The target is the replicative helicase inhibitor G39P N-terminal domain-containing protein from Lachnospiraceae.

Target sequence: MDKQQFATLAIGIKSAYPASKILEDNASMDFWYMALKDIPYEIAENAVMEHICTNVFPPNIAEIRKLCMERCKPKILSFDEAWGVVQKAMADYGWYHPQEAFAIMDELTLSVVKNLGWSRLCQSENPTAERANFREAYMRKAAEAQNTNSLPDFVAQNKALLQQHYVPAIEKKEVPKIESEDKPEPVQLTEEQLEERKRMFEEAKRRILGGKA

Starting minibinder: SEEDSEESEYKKYVKKAALEELKRLRRMYDRIMSKGSKYSKEERKAAKKYIRSSVNRTVDFVNSL

All structures and binding effects here are predicted by computer, and none is measured in a laboratory.

## Candidate 1

Q: Do Y10I and V62H make this binder stickier to the target?

A: No, it is predicted to be less sticky. In the starting design, our reference, Tyr10 rests against target Met29 and Val62 against target Ile208. The candidate has no reliable placement, perhaps because a smaller side chain at 10 and a polar one at 62 suit these greasy partners poorly.

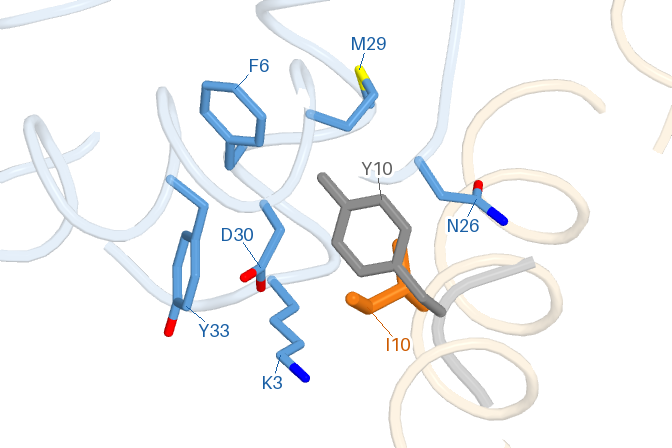
Y10I overlaid on the reference pose near target Phe6, Met29 and Tyr33, with the old side chain gray, the new orange and target residues blue. The close-ups each come from a single predicted structure, whose polar contacts are dashed; the discussion ignores those that don't recur across predictions.

## Candidate 2

Q: Would A18P and Y29E strengthen the binder's grip?

A: No, the predicted grip weakens, and the pose becomes uncertain. In the first helix, Ala18 only grazes the target, but Tyr29 lies against target Leu189, Arg197 and Met200 and hydrogen-bonds to Glu196. Glutamate could repel Glu196, and proline could disrupt the helix.

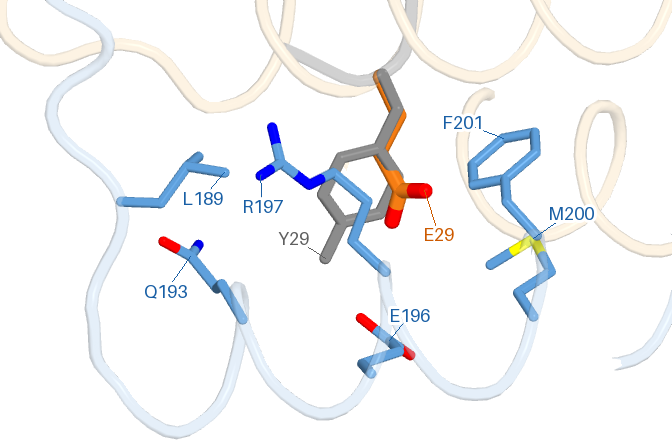
Y29E overlaid on the reference pose near target Glu196, Arg197 and Met200.

## Candidate 3

Q: Is the E7R, E21Q, R26Y, V55Y variant worse at binding than the reference?

A: Yes, it is predicted to be worse, with no dependable pose. Binder Glu7 and Glu21 contribute little contact, whereas Arg26 and Val55 both touch target Phe201. Two tyrosines may crowd that spot.

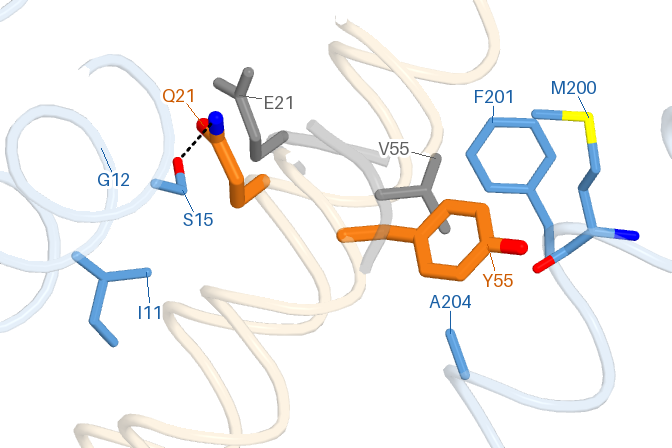
V55Y and E21Q with target Ile11, Ser15, Met200 and Phe201.

## Candidate 4

Q: Do L19V, D30H, I51T and F61Y make the binder stickier?

A: No, modelled binding drops, and no clear pose emerges. Binder Asp30 forms a salt bridge with target Arg197 that histidine cannot reproduce. The other mutations shrink or add polarity to nonpolar side chains: Leu19 on target Ile208, Phe61 on target Ile11, and the marginal Ile51. Any could contribute.

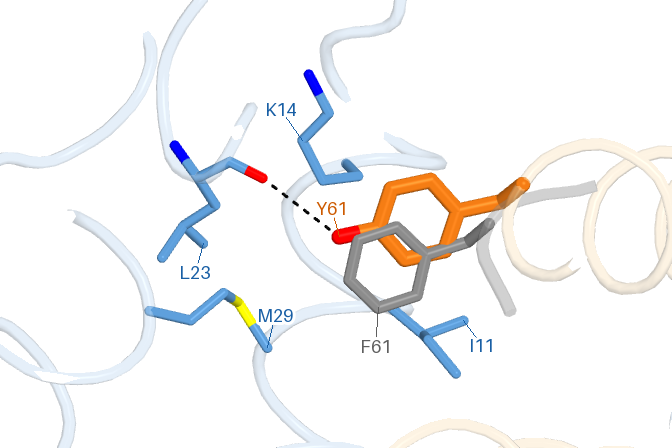
F61Y with target Ile11, Lys14, Leu23 and Met29.

## Candidate 5

Q: Would R26H, V55D, R57N and F61V tighten the grip?

A: No, it is expected to loosen, and the placement is unreliable. Aspartate puts a charge where Val55 meets target Met200 and Phe201, a likely penalty. The other mutations shorten side chains that reach target Phe201, Ser15 and Ile11, respectively.

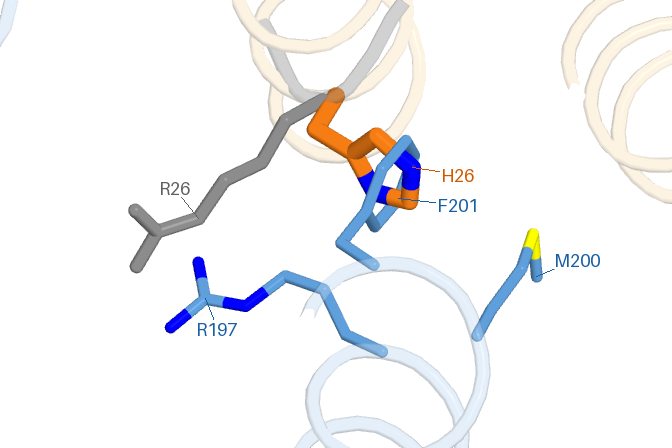
R26H overlaid on the reference pose near target Arg197, Met200 and Phe201.

## Candidate 6

Q: Does the Y10E, E21L variant bind worse than the reference?

A: No, they are predicted to be comparable, though the pose shifts. Binder position 10 loses target Met29, and position 21 has no lasting contact before or after. Tyr10 seems dispensable at this stage, and the reference stays.

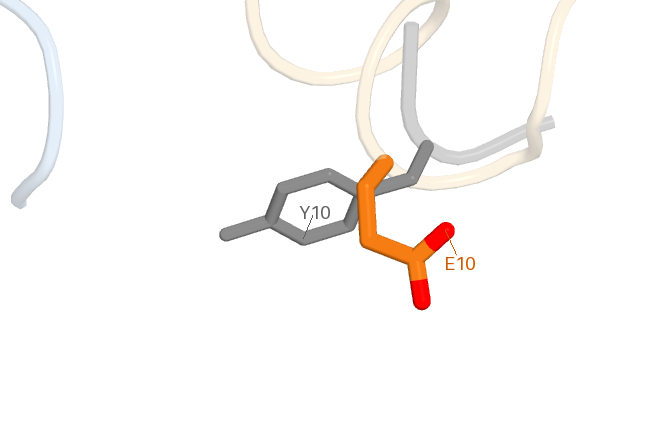
Y10E with the old binder overlaid on the new pose, and no target residue near enough to draw.

## Candidate 7

Q: Do E7F, Y13W, R57K and V59L make the binder stickier?

A: No, it is computed to be less sticky and lacks a trustworthy pose. Binder Val59 nestles among target Ala204, Arg207 and Ile208, where leucine may be too large. Tyr13 on target Gln4, Arg57 on target Ser15 and the peripheral Glu7 change too, so the cause is unclear.

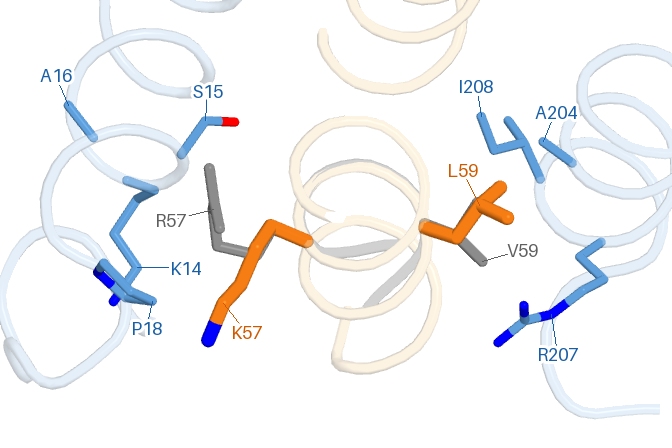
V59L and R57K overlaid on the reference pose near target Ser15, Ala204, Arg207 and Ile208.

## Candidate 8

Q: Would R26K and K35P strengthen the grip?

A: Yes, predicted binding strengthens greatly, and this becomes the reference. Lys26 keeps arginine's contacts with target Phe201 and the like-charged Arg197. In the binder's loop, Pro35 gives up a backbone hydrogen bond with target Gln188. Farther away, binder Ser8, Glu9 and Tyr10 gain target Asn26, Lys3 and Tyr33, respectively. Proline may stiffen the loop, but the local contacts do not explain the gain.

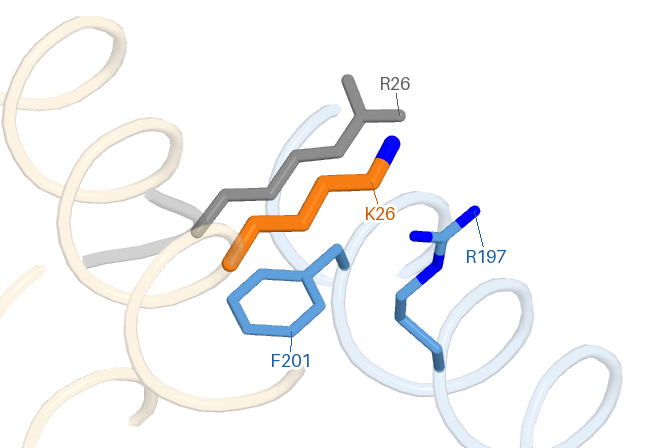
R26K with target Arg197 and Phe201.

## Candidate 9

Q: Is the Y13S, K16F, D30E variant a worse binder than the new reference?

A: Yes, far worse in the prediction, with no settled pose. Serine removes the Tyr13 ring from target Lys3 and Gln4, and phenylalanine replaces Lys16 beside the polar Gln4. Glutamate keeps the charge of binder Asp30, but its extra length may misalign the salt bridge to target Arg197.

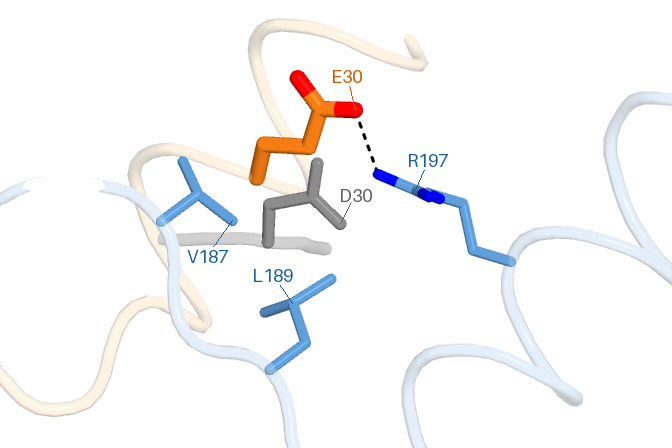
D30E with target Val187, Leu189 and Arg197.

## Candidate 10

Q: Do Y10W and K49E make the binder stickier?

A: No, it is predicted to be about equally sticky, so neither is kept. Like tyrosine, Trp10 touches target Lys3, Phe6, Met29 and Tyr33 and hydrogen-bonds to target Asp30. Binder position 49 stays out of steady contact.

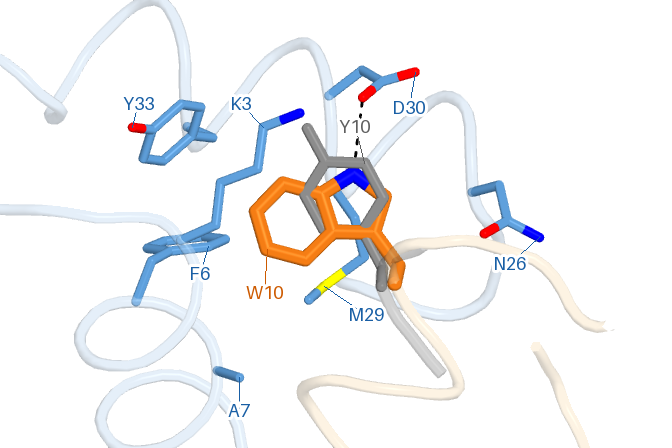
Y10W with target Lys3, Phe6, Met29, Asp30 and Tyr33.

## Candidate 11

Q: Would Y10W, D30N and R57S strengthen the grip?

A: Yes, modelled binding strengthens, and all three enter the reference. Binder Asn30 trades the salt bridge with target Arg197 for a hydrogen bond. Ser57 keeps target Pro18 and adds a hydrogen bond to the backbone of target Lys14. Binder Val14 and Ala17 gain target Ile11, and Glu21 bonds to target Ser15. Trp10 sits as in candidate 10, which hints that the other two mutations matter more.

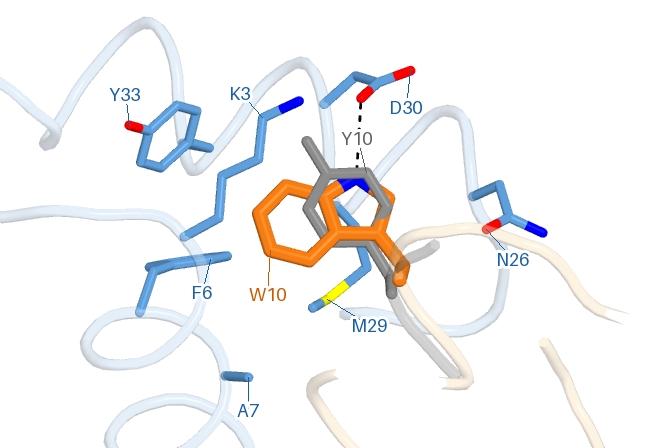
Y10W with target Phe6, Asn26, Met29 and Tyr33.

## Candidate 12

Q: Does the E9Y, S54P, L65I variant bind worse than the reference?

A: Yes, it is predicted to be much worse. Tyr9 loses the salt bridge to target Lys3. Pro54, inside the second helix, loses serine's hydrogen bond to the target's Ser15 backbone. Terminal Ile65 keeps target Asp25 but lets go of Asn26. These polar links may matter collectively.

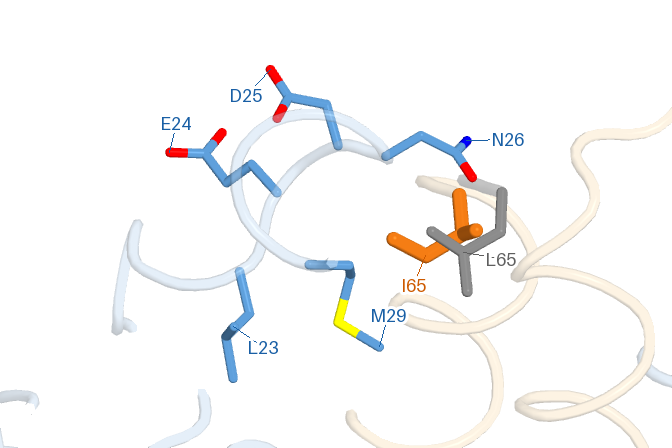
L65I with target Glu24, Asp25 and Asn26.

## Candidate 13

Q: Do K16E, L22P and F61W make the binder stickier?

A: No, it is expected to be far less sticky. Glu16 still meets target Gln4, and Trp61 keeps most of phenylalanine's partners. Pro22, however, retains only target Phe201, losing Ala204, Lys205 and Ile208. A mid-helix proline is the likeliest cause, though it is not tested alone.

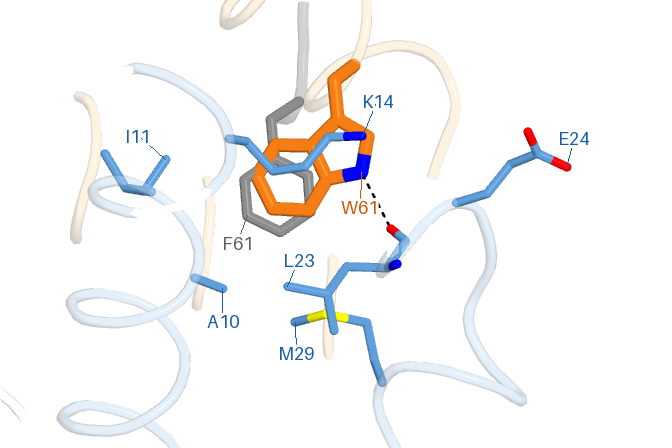
F61W with target Ala10, Ile11, Lys14, Leu23 and Met29.

## Candidate 14

Q: Would A18G, R44K, Y50K and T58I strengthen the grip?

A: Yes, computed binding strengthens, and all four join the reference. Ile58 rests against target Ser15, which threonine only brushes. Gly18 just grazes target Ile11, and Lys44 and Lys50 make no lasting contact. Isoleucine may fill the space better, but binder Leu22 also loses target Phe201 and Lys205, so the contacts explain little.

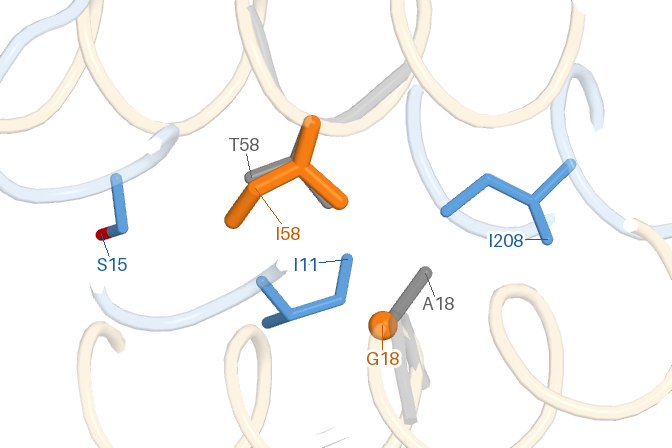
T58I and A18G with target Ile11, Ser15 and Ile208.

## Candidate 15

Q: Is the E9S, Y13E, P35K, S57I variant worse at binding than the reference?

A: Yes, the prediction is far worse. Ser9 forfeits the salt bridge to target Lys3, and Ile57 has no hydroxyl for the target's Lys14 backbone. Glu13 keeps tyrosine's partners, and Lys35 regains its backbone bond with target Gln188. The lost polar contacts plausibly outweigh that recovery.

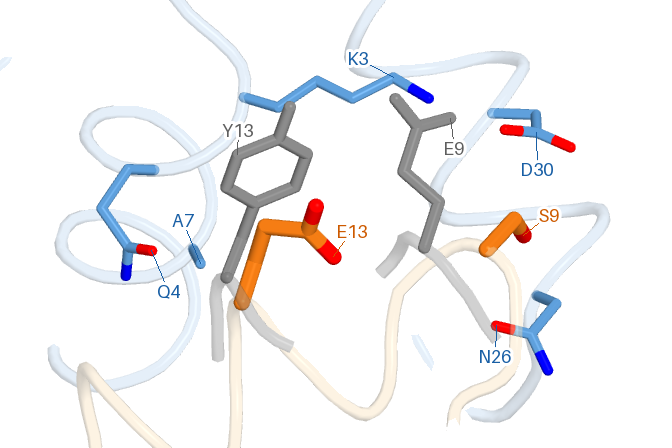
Y13E and E9S with target Lys3, Gln4, Asn26 and Asp30.

## What the target wants

Candidate 14 is the best overall, predicted to bind far better than the start. It carries Y10W, A18G, R26K, D30N, K35P, R44K, Y50K, R57S and T58I.

Final sequence: SEEDSEESEWKKYVKKAGLEELKRLKRMYNRIMSPGSKYSKEEKKAAKKKIRSSVNSIVDFVNSL

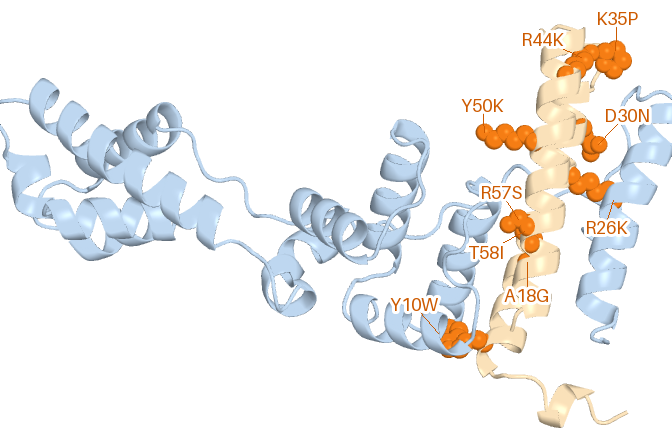
The final complex, with the target pale blue, the binder pale orange and mutated side chains as orange spheres.

The predictions favor a binder that covers two regions, although grouped mutations leave individual contributions uncertain. Along the target helix bearing Met200, Phe201 and Ile208, they favor nonpolar Leu19, Leu22, Val55, Val59 and Val62, with Tyr29 and Lys26 alongside. Near the target's N-terminus, they favor aromatic rings at binder positions 10, 13 and 61, with isoleucine at 58.

At the edges, the favored designs pair Glu9 with target Lys3, Asn30 with target Arg197, and serines at 54 and 57 with the target backbone. Proline appears in the best design at loop position 35, but every candidate placing it within a helix fares worse. The predictions also disfavor candidates that put charge or extra bulk at 55, or remove the acid at 9.